How does a helical protein grip a surface where greasy and charged side chains sit side by side? The site on this target, venom protein 29-like from Centruroides, is mostly helical and mixes phenylalanines and small aliphatic residues with glutamate, lysine and arginine. A binder has to cover the nonpolar patches without stranding the charges. All structures and outcomes here are computer predictions, not measurements.

The target sequence: MKHFLTFSLIITHFCTAYAFQLDEAKAAYCTLPDDFQTRILECSISRSPEIMDELSDIYDQCVNEYYHYPEKSEAIITYTCDSDIFNDKNVNKCIQEYRKDLPEIDDDEWEKAINALKYCFVNA

The starting design, an 85-residue minibinder: DKLRERIAEASEDYFDKVDKVEEELDELAEELLEAAGGDEEELEEAEEYYDKVKNRKMGKLSREHKKRIERIVREHAEEEAAEAQ

In silico complex, binder last:
Amino acid sequence: MKHFLTFSLIITHFCTAYAFQLDEAKAAYCTLPDDFQTRILECSISRSPEIMDELSDIYDQCVNEYYHYPEKSEAIITYTCDSDIFNDKNVNKCIQEYRKDLPEIDDDEWEKAINALKYCFVNA
Amino acid sequence: DKLRERIAEASEDYFDKVDKVEEELDELAEELLEAAGGDEEELEEAEEYYDKVKNRKMGKLSREHKKRIERIVREHAEEEAAEAQ
Repeated sequence: MKHFLTFSLIITHFCTAYAFQLDEAKAAYCTLPDDFQTRILECSISRSPEIMDELSDIYDQCVNEYYHYPEKSEAIITYTCDSDIFNDKNVNKCIQEYRKDLPEIDDDEWEKAINALKYCFVNA
Repeated sequence: DKLRERIAEASEDYFDKVDKVEEELDELAEELLEAAGGDEEELEEAEEYYDKVKNRKMGKLSREHKKRIERIVREHAEEEAAEAQ
């Protein structure tokens, strides 16, 4: 069990800057009324690096392969907030297949996306 | 738009509190790393303790924020219903 060097690095890199705040933002986002969810999502994508918009298109495509949501925002919101869809093996397999064609998201891109989301919670 | 302003204020306050807890957790992590002194068993115990503290502090913030948002949304709906009458 050699976790602590990895633990410290993971905590500094993921929990304090990116993954930690993203998990908390998801919880807060899913509590909001539908119209605010849509405004914040659209605001966030528009202020994020281009790769986030490309990812959002992949999520929309893959959710709509198995479920039927006419608006892109609806597909992404239900994936984010409905645990049955979030954990759907077919949807996630689809996402992973299309994700392979995109470059890896670097730390700068993650930071910009998280800051966009926080900005949009306050300003959208 | 009063609803938007109320949600924005609550969200800003929440993110400020999360930032402060993250600073506290970073300090805790440094203290636990130093105390473990490179011992693998103590490092695992430190990780478990760190996760417990994190979950307790962040869980409290998340629950309080959720309740605040629910109250804001409920009060707004009641205000709209009253104006429609």

The binder meets the site with two helices. Each trial alters the template, meaning the best design so far, and is judged against it.

## Trial 1: position 70

What happens when E70L puts a leucine on the binder's second helix? Predicted binding is weaker. The glutamate only grazes the target's T31, yet with leucine the model cannot place the binder reliably. So faint a contact does not explain the loss, and the template stays.

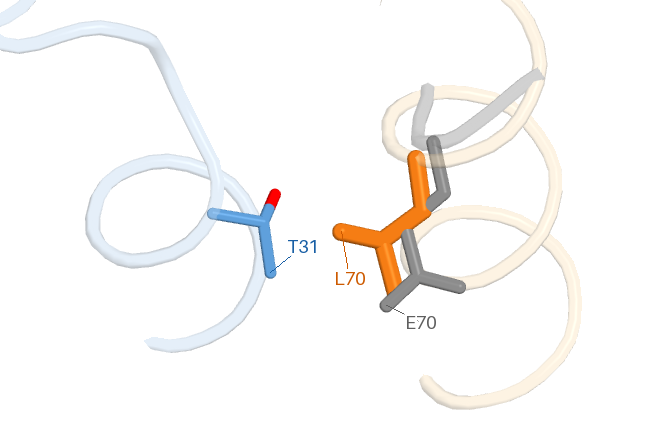
E70L beside the target's T31, with the old side chain gray, the new one orange and target residues blue. Dashes in these pictures mark polar contacts in a single prediction; a bond that most other predictions lack is treated as absent in the text.

## Trial 2: positions 54 and 58

How does the second helix take K54F/M58G? Predicted binding becomes far weaker, and the pair is dropped. Both original side chains lie against the target's F20, and the variant has no dependable pose. Phenylalanine puts a rigid ring in place of a flexible chain, while glycine removes a side chain and can loosen a helix. This trial cannot separate those effects.

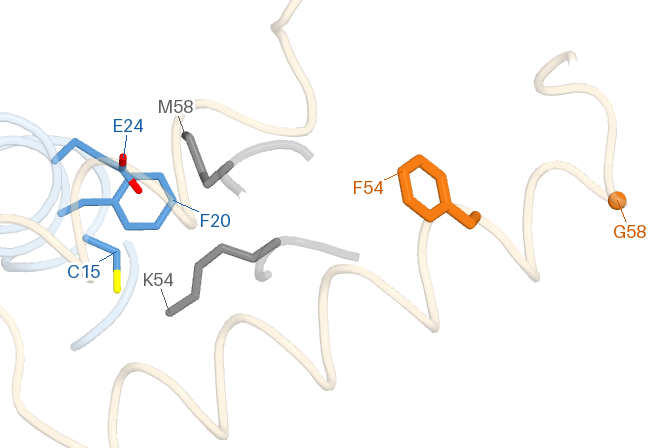
K54F/M58G laid onto the earlier pose, with the target's C15, F20 and E24.

## Trial 3: position 33

Does trimming a first-helix leucine with L33A matter? Predicted binding is about the same. The leucine has no lasting contact with the target, whereas alanine, in a shifted pose, meets the target's T6 and L9. The binder's D26 and Y50 also gain hydrogen bonds to the target's H13. These additions bring no net benefit, so leucine stays.

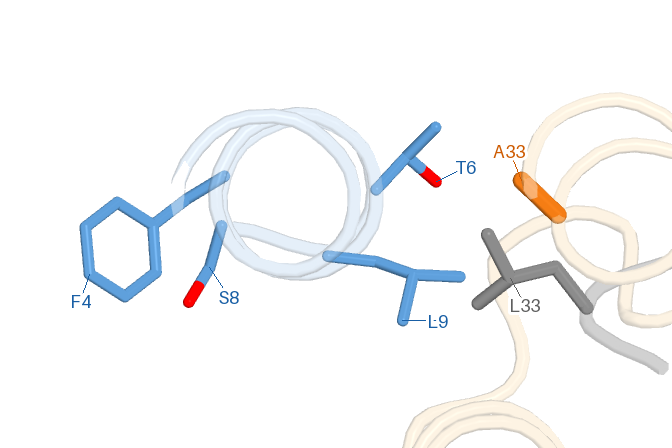
L33A with the target's F4, T6, S8 and L9.

## Trial 4: positions 58 and 65

What comes of M58A/H65Y on the second helix? Predicted binding is stronger, and this becomes the template. Alanine gives up methionine's contact with the target's F20, while tyrosine rests on the target's A28 as histidine did. The pose shifts: the binder's F15 and I69 reach the target's V122 and A28, respectively, while its Y14 and E22 lose hydrogen bonds. A larger ring may cover the small alanine better, but neither substitution can claim the gain alone.

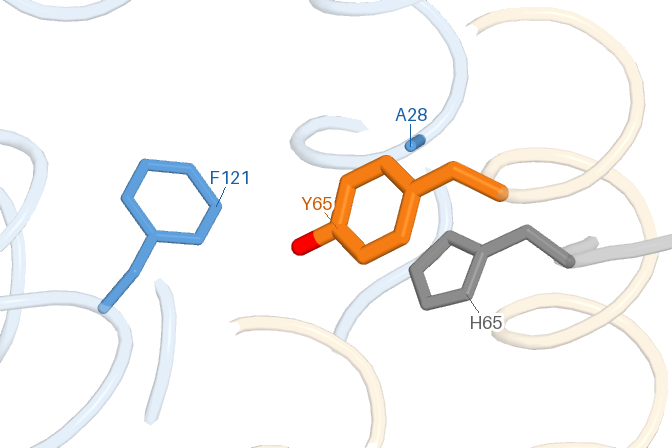
H65Y with the target's A28 and F121.

## Trial 5: position 15

What if F15D exchanges a first-helix ring for an acid? The result is far weaker predicted binding. The phenylalanine nestles against the target's K118, F121 and V122; with aspartate, no trustworthy pose emerges. An acid could in principle pair with the lysine, but this patch apparently needs broad nonpolar cover, which a short, charged side chain cannot supply. Phenylalanine stays.

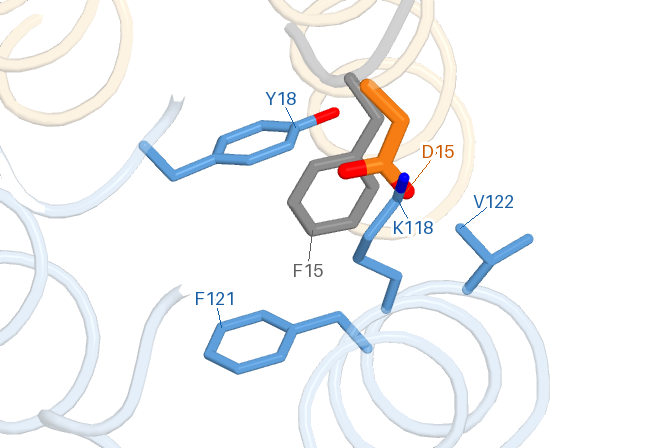
F15D laid onto the earlier pose, with the target's Y18, K118, F121 and V122.

## Trial 6: position 22

What does E22Q, an acid turned into its amide, do on the first helix? It makes predicted binding stronger and is carried forward. In the template the glutamate holds no consistent contact, while glutamine lies against the target's F20. A neutral amide is probably easier to shield from water beside that ring. As the pose shifts, the binder's Y14 gains packing and hydrogen bonds with the target's E24, though the contacts that F15 and I69 picked up in trial 4 disappear.

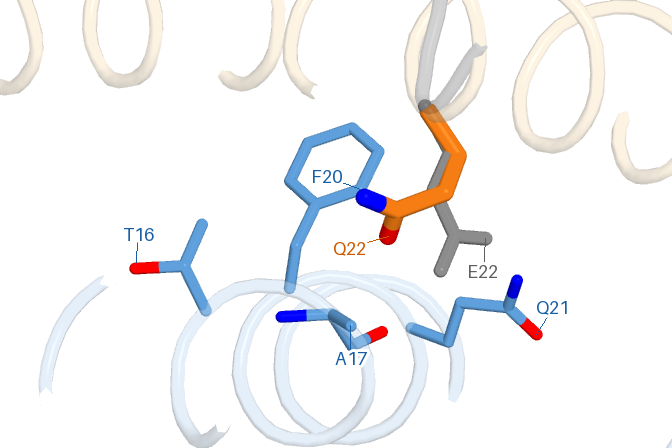
E22Q, with the old binder laid onto the new pose, near the target's T16, A17, F20 and Q21.

## Trial 7: position 58

How does the design fare with A58H? Predicted binding turns out far weaker, so alanine remains. It only skims the target's F20 and E24, whereas histidine presses against E24. The binder's Y14 loses its packing and backbone hydrogen bond there, and its R4 loses a bond to the backbone of the target's N123. Although the binder's I69 gains the target's T31, the rigid ring seems to intrude on a better arrangement around E24.

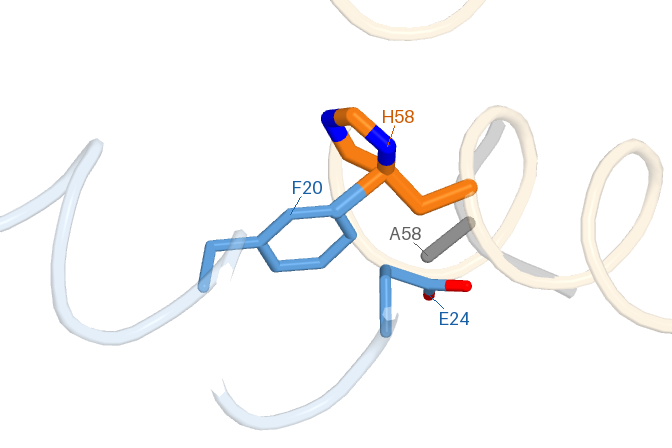
A58H with the target's F20 and E24.

## Trial 8: position 66

What is the effect of another second-helix tyrosine, K66Y? Predicted binding gets weaker, and lysine is retained. The lysine leans on the target's T31, but tyrosine settles over the target's A27 and A28, and the pose moves. The binder's F15 and S62 gain contacts, while its Y14 loses both packing and hydrogen bonds with the target's E24. That exchange plausibly costs more than the new ring provides.

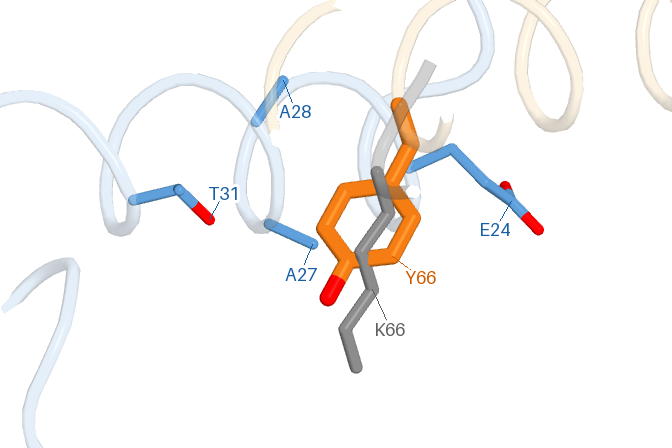
K66Y with the target's E24, A27, A28 and T31.

## Trial 9: position 12

What does E12M bring to the first helix? Stronger predicted binding, which makes it the new template. Glutamate merely brushes the target's V122, while methionine fits against it. Valine offers nothing to a carboxylate, so a flexible nonpolar chain is likely the better partner. The binder's Y65 also picks up the target's L32.

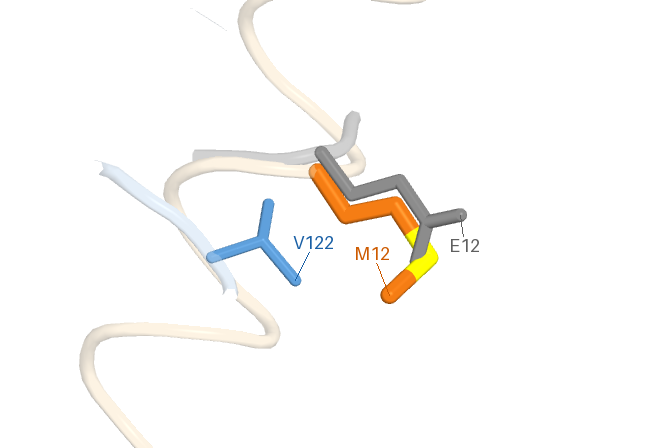
E12M with the target's V122.

## Trial 10: positions 4 and 51

What follows from R4Q/D51E, one substitution on each helix? Predicted binding is essentially unchanged, and neither is kept. Arginine touches the target's F36 but sits near the like-charged R39. Glutamine keeps the F36 contact, removes that charge and hydrogen-bonds to the backbone of the target's V122. Meanwhile, glutamate loses the aspartate's hydrogen bond to the target's H13. A gain and a loss might cancel, or both might be negligible.

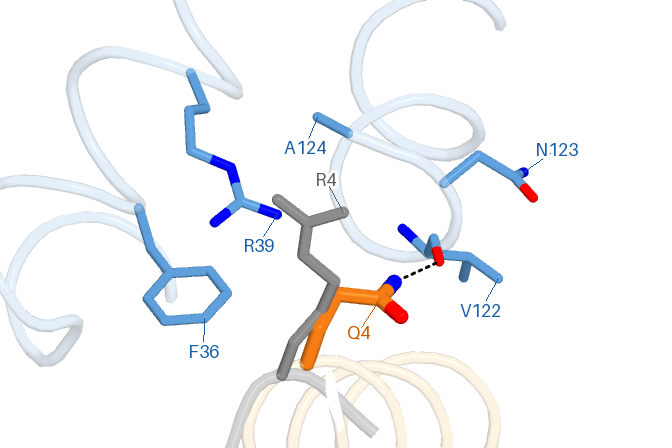
R4Q with the target's F36, R39, V122, N123 and A124.

## Trial 11: position 7

Where does I7Y, on the first helix, lead? To far weaker predicted binding, so isoleucine stays. Isoleucine sits against the target's F36; tyrosine instead reaches the target's L32 and I40, and the pose shifts. The binder's R4 and K66 gain contacts, but its Y14 loses a hydrogen bond to the target's E24 and contact with A28, and its F15 leaves the target's A25. The ring is probably too bulky to let the helix seat as before.

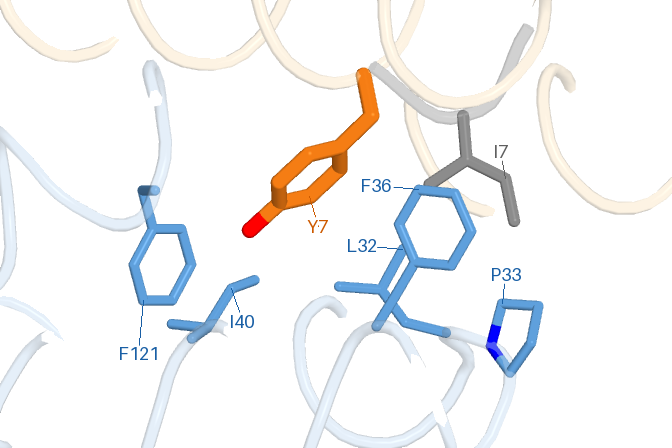
I7Y with the target's L32, P33, F36, I40 and F121.

## Trial 12: positions 3 and 11

How does the first helix respond to L3I/S11P? Predicted binding is much weaker, and the pair is discarded. Leucine touches the target's F36 and serine its F121, but the variant finds no reliable placement. Proline lacks the backbone NH that a helix needs, making it the likelier cause, though the substitutions are not tested apart.

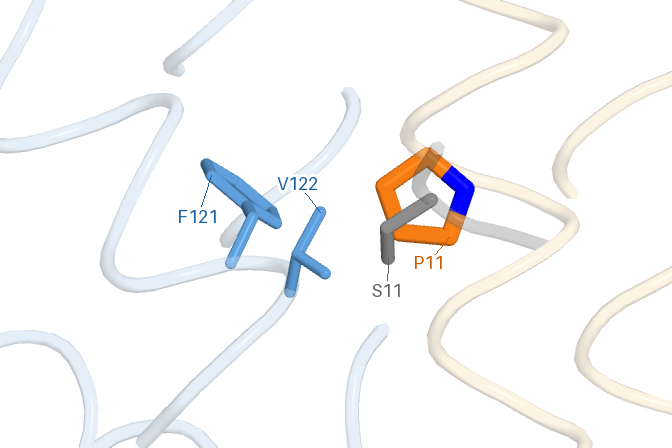
S11P with the target's F121 and V122.

## Trial 13: positions 8 and 26

Does A8G/D26E, both on the first helix, make a difference? Predicted binding holds about level, and the template stands. Glycine reduces alanine's contact with the target's V122 to a light touch on F121 and V122. Glutamate just grazes the target's A17, where aspartate has no lasting partner. The binder's R4 gains the target's A124, and its Q22 hydrogen-bonds to the target's Q21, with no overall benefit.

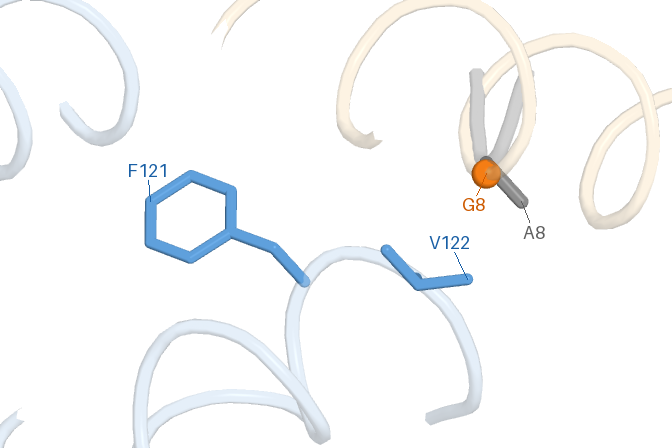
A8G with the target's F121 and V122.

## Trial 14: position 51

What does D51E do by itself? It leaves predicted binding about where it was and is not adopted. The longer acid again loses the hydrogen bond to the target's H13. That bond apparently contributes little, perhaps because water can serve both partners nearly as well.

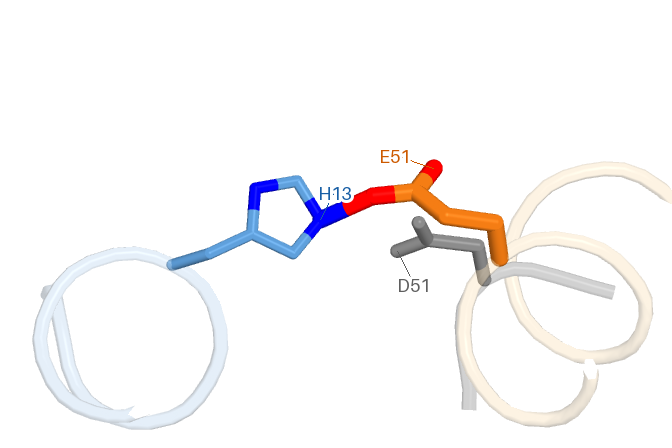
D51E with the target's H13.

## Trial 15: positions 46 and 58

And A46V/A58G, on the second helix? There is little change in predicted binding, so both alanines stay. Valine loses a faint contact with the target's F14, glycine skims the target's F20 and E24 as alanine does, and the binder's Y65 leaves the target's L32. Tolerance of glycine here casts suspicion on K54F in trial 2, although that template was different.

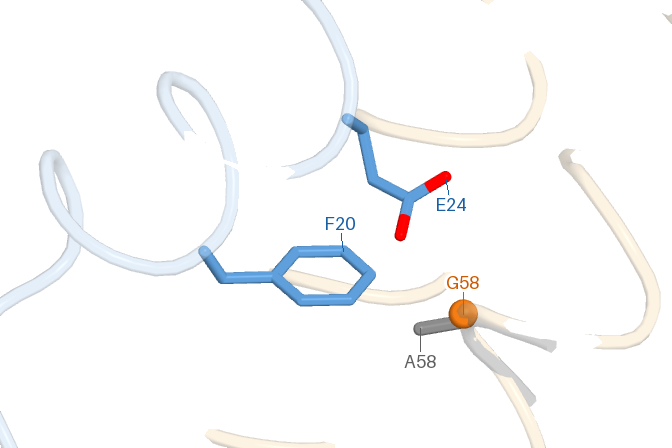
A58G with the target's F20 and E24.

## Trial 16: position 4

How does R4Q perform alone? Predicted binding is much the same, and arginine remains. Glutamine again keeps contact with the target's F36, avoids the like charge of R39 and bonds to the backbone of V122. Together with trial 14, this suggests that trial 10 combined two nearly neutral substitutions.

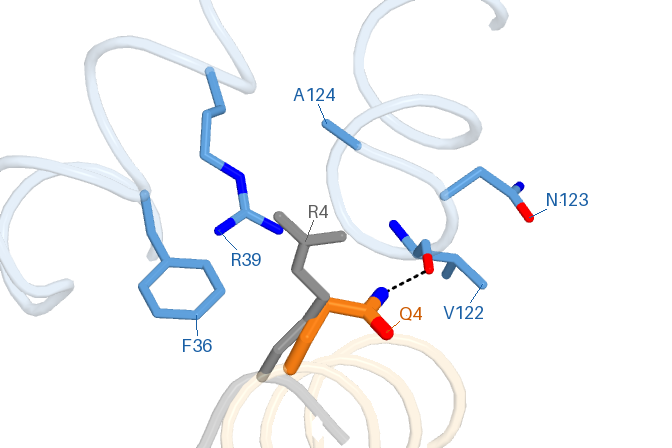
R4Q with the target's F36, R39, V122, N123 and A124.

## Trial 17: position 8

What about A8G on its own? Predicted binding hardly moves, and alanine is kept. Losing the methyl group leaves only a glancing touch on the target's F121 and V122. Alanine's contact with V122 seems dispensable, possibly because the binder's M12 also covers that valine.

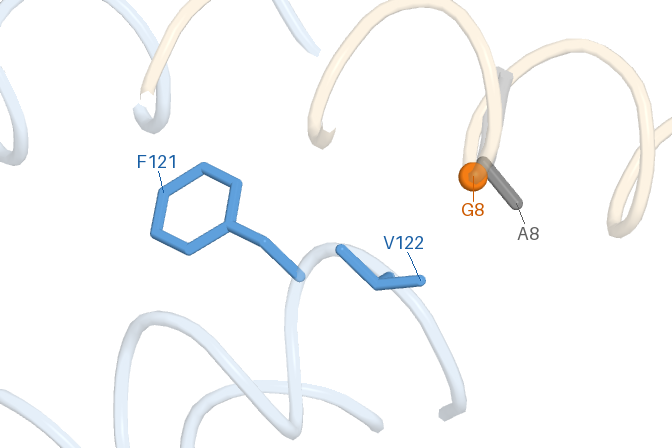
A8G alone, with the target's F121 and V122.

## What this target wants

The best design is the template from trial 9, carrying E12M/E22Q/M58A/H65Y. Its predicted binding is far stronger than the starting design's, and its interface is modelled with confidence.

Its sequence: DKLRERIAEASMDYFDKVDKVQEELDELAEELLEAAGGDEEELEEAEEYYDKVKNRKAGKLSREYKKRIERIVREHAEEEAAEAQ

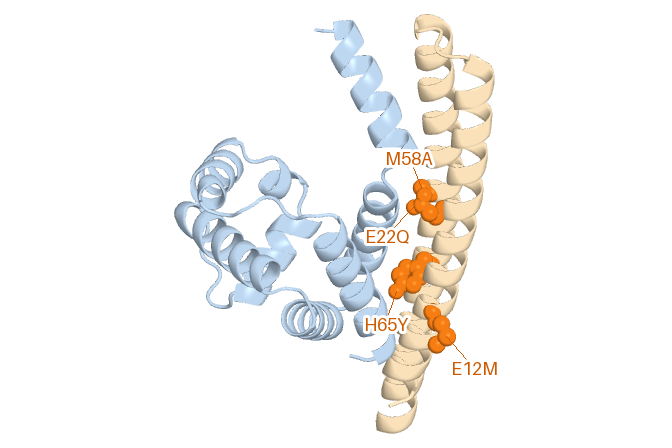
The final complex, with the target pale blue, the binder pale orange and side chains that differ from the start as orange spheres.

The predictions favor closely fitted nonpolar side chains along the binder's first helix: a compact aliphatic residue at 7 against the target's F36, methionine at 12 against V122, and phenylalanine at 15 against A25, K118 and F121. Beside the target's F20, they prefer neutral glutamine to glutamate at binder position 22.

The main modelled polar links run from the binder's Y14 to the target's E24, and from its D19 to the target's Q21 and K118. Neither binder residue is substituted, but Y14's contacts erode in several designs with weaker predicted binding. They also vanish in the improvement of trial 4, so they are not the whole story.

On the second helix, the predictions favor a small residue at 58 together with tyrosine at 65, over the target's A28 and L32. They also support keeping K66 and E70, and less directly K54. Binder positions 4, 8, 26, 33, 46 and 51 tolerate the substitutions tried.

They argue against an acid at binder position 15, the rings tried at 7, 58 and 66, and probably proline within the first helix. An added contact is predicted to help only when the rest of the interface still fits well.